# Side-chain changes in a minibinder against a DUF1476 protein

The target was a DUF1476 domain-containing protein from Pseudomonadota, and the sequence used may represent only one domain. Its binding site was helical, with hydrophobic side chains lying among charged and polar ones.

Target sequence: MGRLFEDRERAEELLFARSEEARFLAHCNALRKLAAYAGERRGLDMQATETYAETLISLSVEGHRDAELLEQVRADIAARNDTIDASEMTAVFGRCLASAAEEMRATR

Starting minibinder, 93 residues: EFEEVIEEFEKLMDKAKLHFNSKPFRRVRRIFRRIFRRRRSSPPPPPSPSEATNLLIAAKALLRKASKDGDDIDEEEAERIIEEIKEALEEAQ

A model of the two together, with the target as the first chain:
Amino acid sequence: MGRLFEDRERAEELLFARSEEARFLAHCNALRKLAAYAGERRGLDMQATETYAETLISLSVEGHRDAELLEQVRADIAARNDTIDASEMTAVFGRCLASAAEEMRATR
Amino acid sequence: EFEEVIEEFEKLMDKAKLHFNSKPFRRVRRIFRRIFRRRRSSPPPPPSPSEATNLLIAAKALLRKASKDGDDIDEEEAERIIEEIKEALEEAQ
Repeated sequence: MGRLFEDRERAEELLFARSEEARFLAHCNALRKLAAYAGERRGLDMQATETYAETLISLSVEGHRDAELLEQVRADIAARNDTIDASEMTAVFGRCLASAAEEMRATR
Repeated sequence: EFEEVIEEFEKLMDKAKLHFNSKPFRRVRRIFRRIFRRRRSSPPPPPSPSEATNLLIAAKALLRKASKDGDDIDEEEAERIIEEIKEALEEAQ
């Protein structure tokens, strides 16, 4: 009796953790794609682009919301005398999310 | 081994403690436990190279925040654990 409930509870934890794992990793990949997009527009080299991606992921892990990250990216692009409006920034990130989700399914 | 690295990571987070029940830290810690812990059932597949990179970045972010917010963790200890996590992730490749 207790072993049966314990096994079911453990199975549910595994399914939840895999779902959370996949969402987390796909979100990180989406942020890496966003950083690559911004890096290209800002003229960053490969190392600087990777550092930027790491910064966005770190901010996300620390609790910053996607909208805050997008505004930071917009400001950073604008600092290089290049502009992107908020709706286009959102559309770019939507494509990053979609691309990352597709890559996660194909890799797994 | 992964279990030892995860235990050190959890000990470091508990030492920095934080006394906190911060949802972001608990969520990421739970994900790490699921990815790297062995179970009675089949172990999960190892992370891909891009997944390992993202996990390392997440671990760095958490350890750096714990180092800044906690009194019990210095930067050198955090750096050592980050390096151990990096090595464990590379070994899993």

Initially, binder helix 2 lay against target E20, E21 and F24, while helix 3 met target F24, L25, C28, E54, I57, S58, V61, M104 and R108. All structures and binding changes described here were predicted computationally, not observed experimentally. Each candidate was made from the best design so far and compared with it.

## 1. K60R

K60R left predicted binding about the same and was not kept. Binder K60 had formed a salt bridge with target E54, whereas arginine, although also positive, only grazed it.

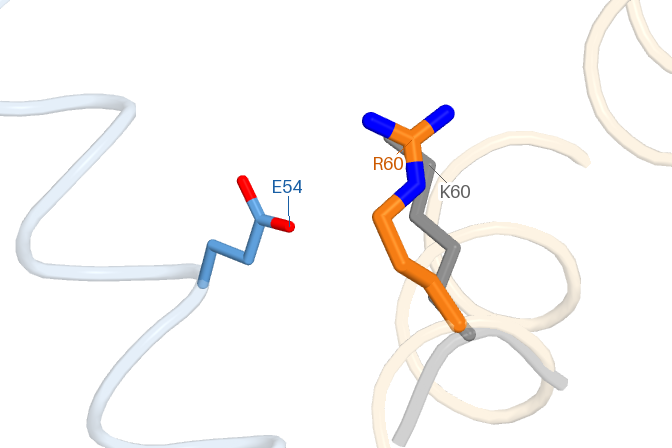
K60R beside target E54, with the old side chain gray, the new one orange and target residues blue. Only one of the repeated predictions is pictured each time, with dashes for its possible hydrogen bonds; only those that persist from model to model count as bonds in the text.

## 2. R34L+A61K

R34L+A61K was computed to be unfavorable. Binder R34 had lightly touched target A17, and A61 had rested against target S58. The candidate could not be placed reliably. Lysine may have crowded the interface, but neither change was tested alone.

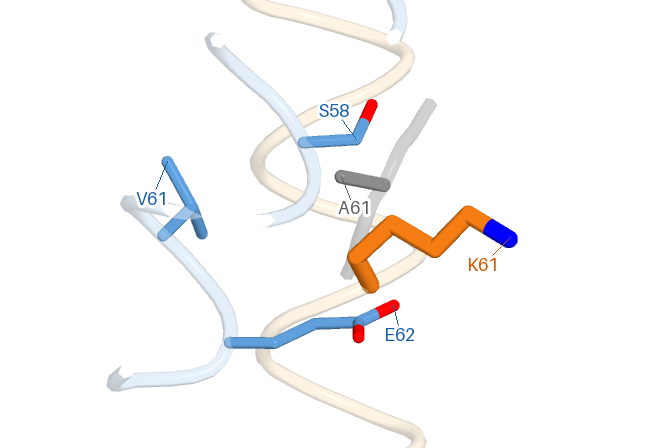
A61K with target S58, V61 and E62.

## 3. S50F+K65E

With S50F+K65E, predicted affinity was lower. Binder S50 had made marginal contact with target N29 and R32, as had K65 with target E62. Added bulk or repulsion between glutamates could have contributed, but no dependable pose emerged to distinguish them.

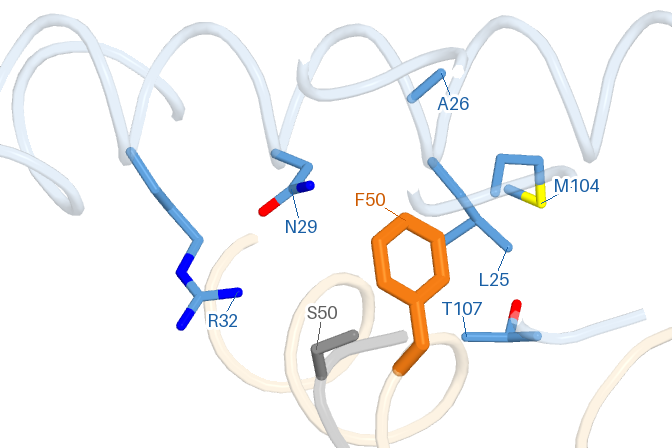
S50F near target N29, R32, M104 and T107.

## 4. P47L+N54S

P47L+N54S was predicted to stabilize the complex, and both changes were carried forward. Binder S54 retained asparagine's packing against target C28 and added a hydrogen bond to R32. Loop position 47 made no lasting contact in either form.

The pose shifted, bringing binder P24 against target V61, S48 against target T107, and R34 near the similarly charged target R18, while binder I31 left target F24. The new hydrogen bond plausibly helped, although its contribution was not isolated.

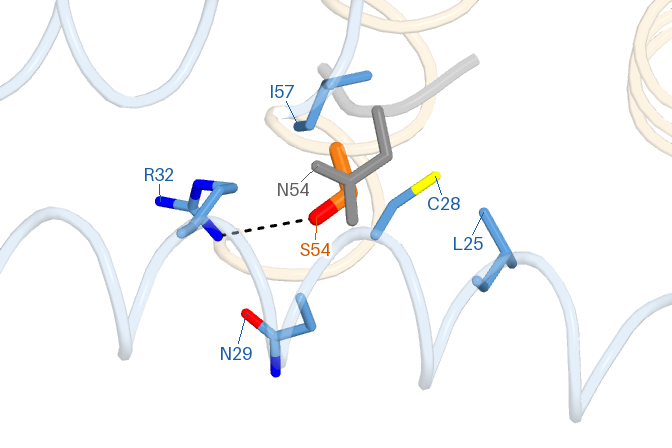
N54S among target L25, C28, N29, R32 and I57.

## 5. R27Q+A58E

The predicted effect of R27Q+A58E was strongly negative. Binder R27 had paired with target E20, and both R27 and A58 had packed against target F24. Forcing a carboxylate against that ring was probably costly, although the candidate's pose was uncertain.

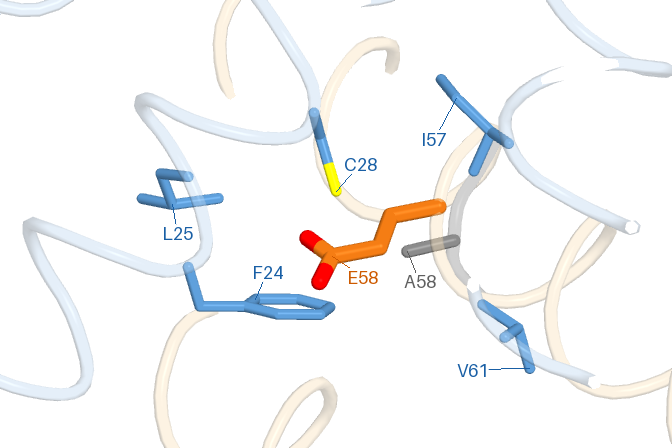
A58E laid onto the earlier design's pose, near target F24, L25 and C28.

## 6. R30Q

R30Q gave stronger predicted binding and was retained. A salt bridge from binder R30 to target E21 gave way to glutamine packing against the same residue. Removing a charge may have eased repulsion within this arginine-rich helix or with target R18.

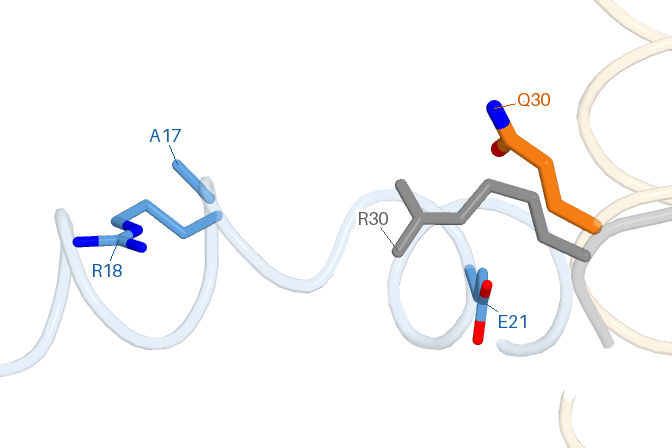
R30Q with target A17, R18 and E21.

## 7. R38K

R38K lowered predicted affinity. Neither side chain at this binder loop position consistently reached the target. Binder P24 lost its packing against target F24, and S54 its hydrogen bond to target R32, but no local contact explained why.

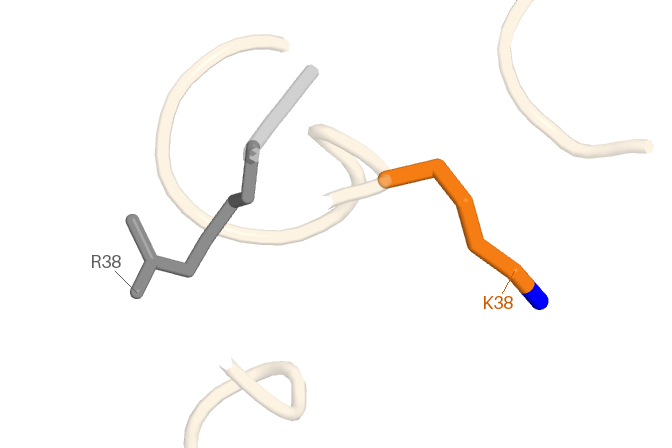
R38K, with the old binder laid onto the new pose and no target residue close enough to draw.

## 8. R34G+T53L

R34G+T53L was computed to be highly unfavorable. Glycine gave up binder R34's packing and salt bridge with target E21, while leucine, like threonine, lay against target R32. Binder P24 and E51 also lost packing with target F24 and L25, respectively. The missing ion pair and glycine's poor helix propensity were plausible, unseparated causes.

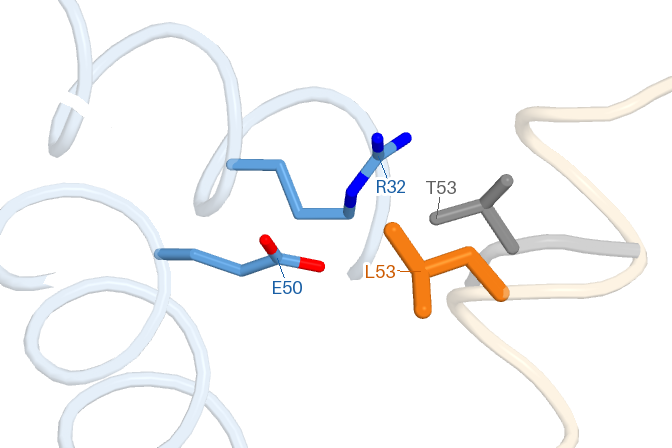
T53L with target R32 and E50.

## 9. S54T+I57S

S54T+I57S weakened predicted binding. Binder T54 still hydrogen-bonded to target N29 and R32 and added packing, but S57 largely lost isoleucine's contacts with target R32, E54 and I57. Binder S50's backbone bond to target R32 and E51's packing against target L25 also disappeared. These losses may have outweighed anything threonine added.

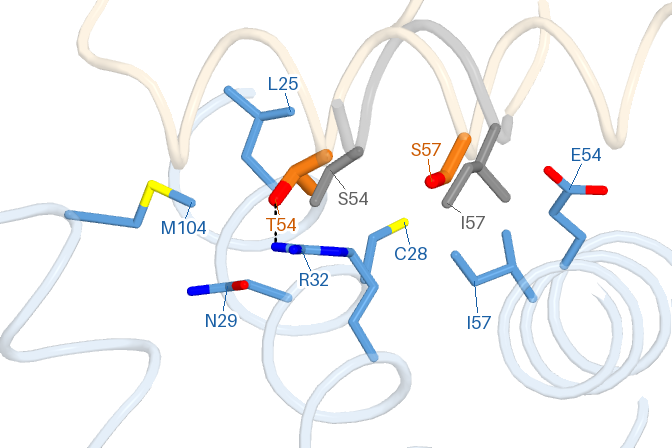
S54T+I57S near target C28, N29, R32, E54 and I57.

## 10. A61V

A61V was predicted to destabilize the complex. Valine packed against target S58 as alanine had, but binder P24 left target F24, and S50 lost a hydrogen bond to target N29. The branched side chain may have disturbed how the helices were seated.

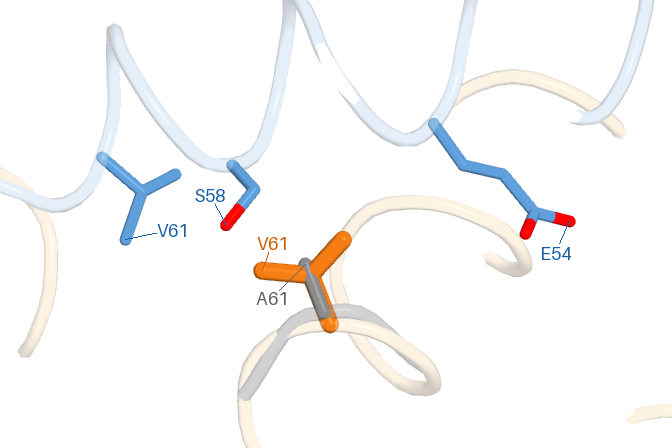
A61V with target E54, S58 and V61.

## 11. R27K+L55A

For R27K+L55A, predicted affinity was much lower. Lysine maintained neither binder R27's salt bridge to target E20 nor its packing against F24. Alanine scarcely reached target L25, which binder L55 had covered. Lost hydrophobic contact at either position could have been responsible.

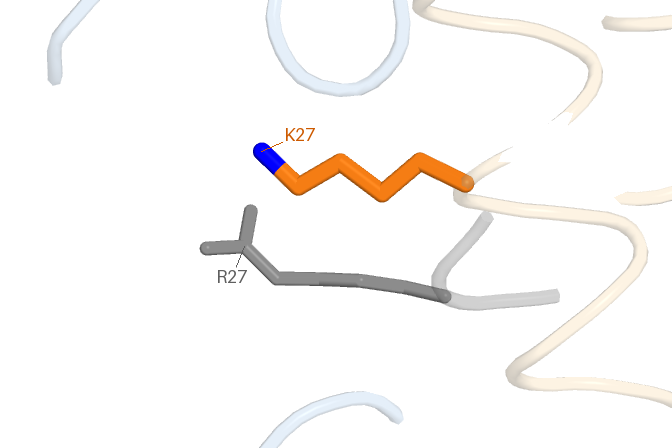
R27K, with the old binder superimposed on the new pose and no target residue within drawing range.

## 12. I31Q

I31Q had a large negative predicted effect. Glutamine preserved packing against target E21 and L25 and added a hydrogen bond to the E21 backbone. However, binder P24, S48 and S54 lost interactions with target F24, T107 and R32, respectively. The new bond apparently could not compensate for placing a polar amide in a partly hydrophobic setting.

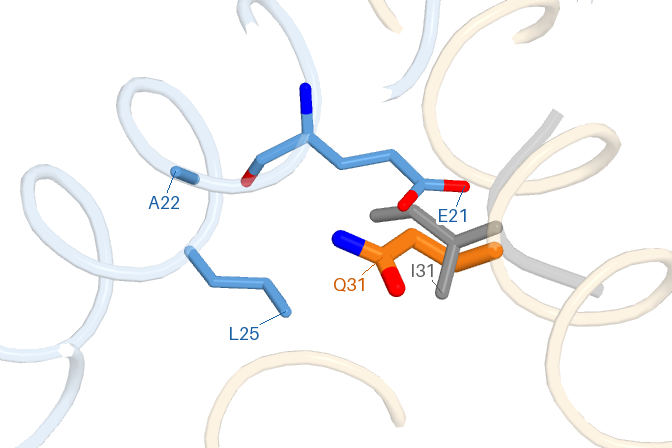
I31Q with target E21, A22 and L25, the old binder laid onto the new pose.

## 13. R27I

R27I was computed to be favorable and entered the best design so far. Isoleucine gave up the salt bridge to target E20 but packed against E20, E21 and F24, while binder P24 lost contact with that ring. A hydrophobic side chain seemed to suit the surface formed by the ring and the glutamates' methylene groups.

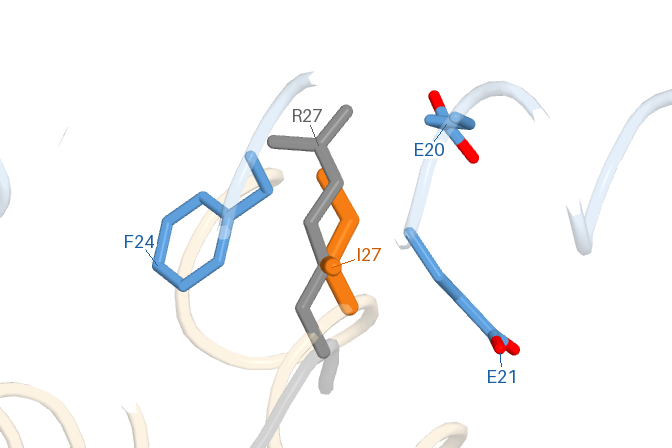
R27I with target E20, E21 and F24.

## 14. V28E+R34K

V28E+R34K was predicted to destabilize the complex severely. Binder V28 had contacted target F24, while R34 had lain against target R18 and paired with E21. No reliable pose was obtained, so a buried charge near F24 and lysine's shorter reach both remained possible explanations.

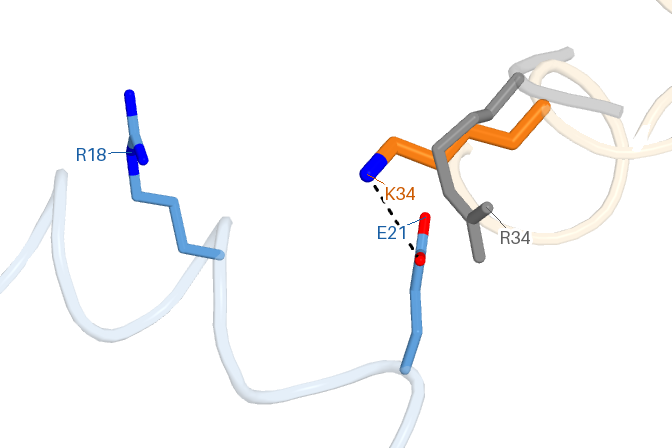
R34K with target R18 and E21.

## 15. Q30S

The predicted effect of Q30S was neutral, and glutamine stayed. Both side chains hydrogen-bonded to target E21, suggesting that a smaller polar group sufficed. Binder A61 gained packing against target V61 without evident benefit.

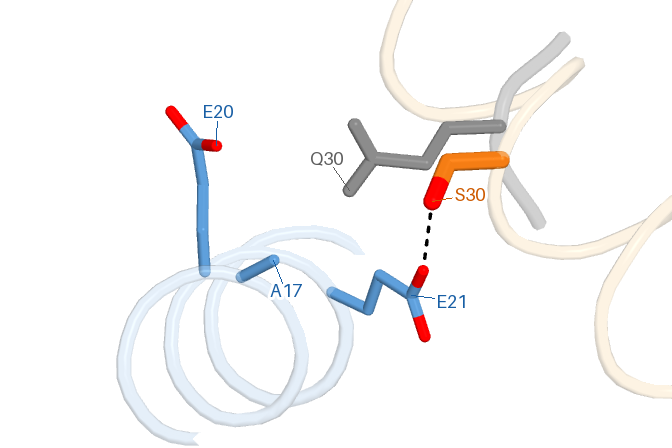
Q30S with target A17, E20 and E21.

## 16. Q30V+I57K

With Q30V+I57K, predicted binding was far weaker. Valine could not reproduce binder Q30's hydrogen bond to target E21, and lysine introduced charge where binder I57 had packed against target E54 and I57. Either may have mattered, as the complex could not be modelled with confidence.

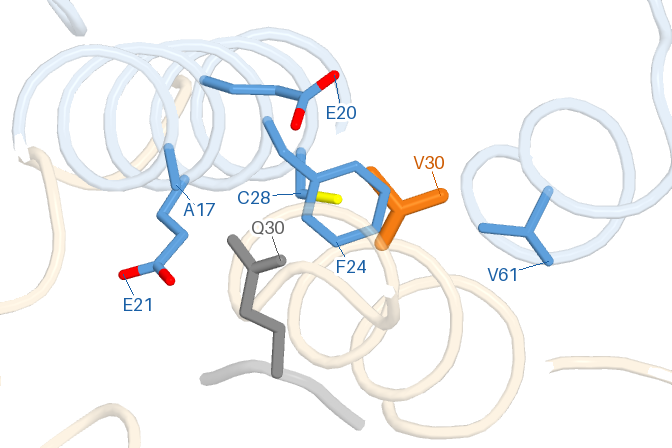
Q30V laid onto the earlier design's pose, near target A17, E20, E21 and F24.

## 17. K23E+A61D

K23E+A61D was computed to be very unfavorable. Binder position 23 lost its faint contact with target E20. D61 kept alanine's packing against target S58 and added a hydrogen bond, but approached the negative target E62. The pose shifted, and binder S50 lost hydrogen bonds to target N29 and R32, as did S54 to R32. Charge repulsion may have driven this movement.

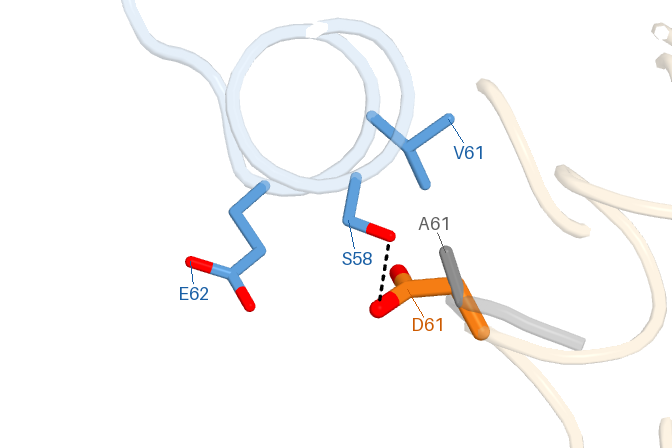
A61D with target S58, V61 and E62.

## 18. S50Y

S50Y gave lower predicted affinity. Binder S50 had hydrogen-bonded to target N29 and R32, also engaging R32 through its backbone, whereas tyrosine merely packed against N29. The ring probably held its hydroxyl too far out to replace serine's.

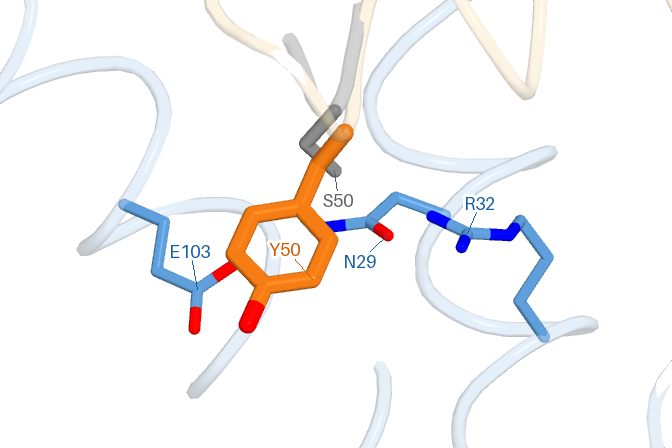
S50Y with target N29, R32 and E103.

## The final design and the target's preferences

The best design overall carried R27I+R30Q+P47L+N54S. Its predicted binding was much stronger than that of the starting design, and its interface was modelled with confidence.

Final sequence: EFEEVIEEFEKLMDKAKLHFNSKPFRIVRQIFRRIFRRRRSSPPPPLSPSEATSLLIAAKALLRKASKDGDDIDEEEAERIIEEIKEALEEAQ

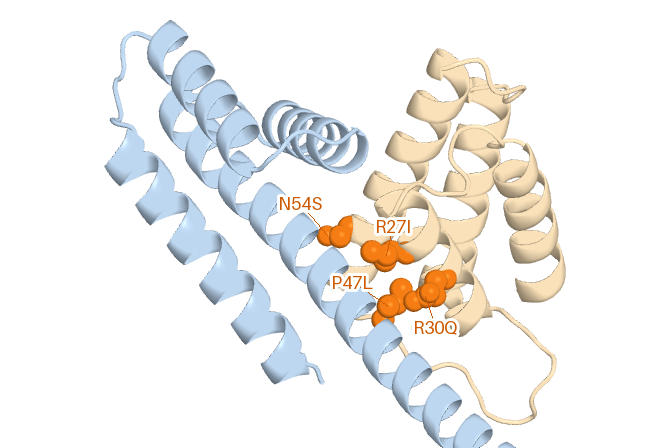
The final complex, with the target pale blue, the binder pale orange and side chains differing from the start as orange spheres.

The predictions favored hydrophobic coverage of target F24 and L25, supplied by binder I27, V28, I31, L55 and A58. Single changes supported isoleucine at positions 27 and 31. The evidence for the others came from paired changes, as did that for binder I57 against target E54 and I57.

Around this patch, the predictions favored neutral polar glutamine or serine at binder position 30 and, less certainly, arginine at 34, both facing target E21. They also favored serines at binder positions 50 and 54, hydrogen-bonded to target N29 and R32, and a small alanine at 61 against target S58.

The computed results argued against bulk at binder positions 50 and 61, a polar residue at 31 and, more tentatively, acidic groups near target F24 or E62. An added hydrogen bond did not ensure stronger predicted binding, and the salt bridges at binder positions 27 and 30 were better exchanged for well-fitting uncharged side chains.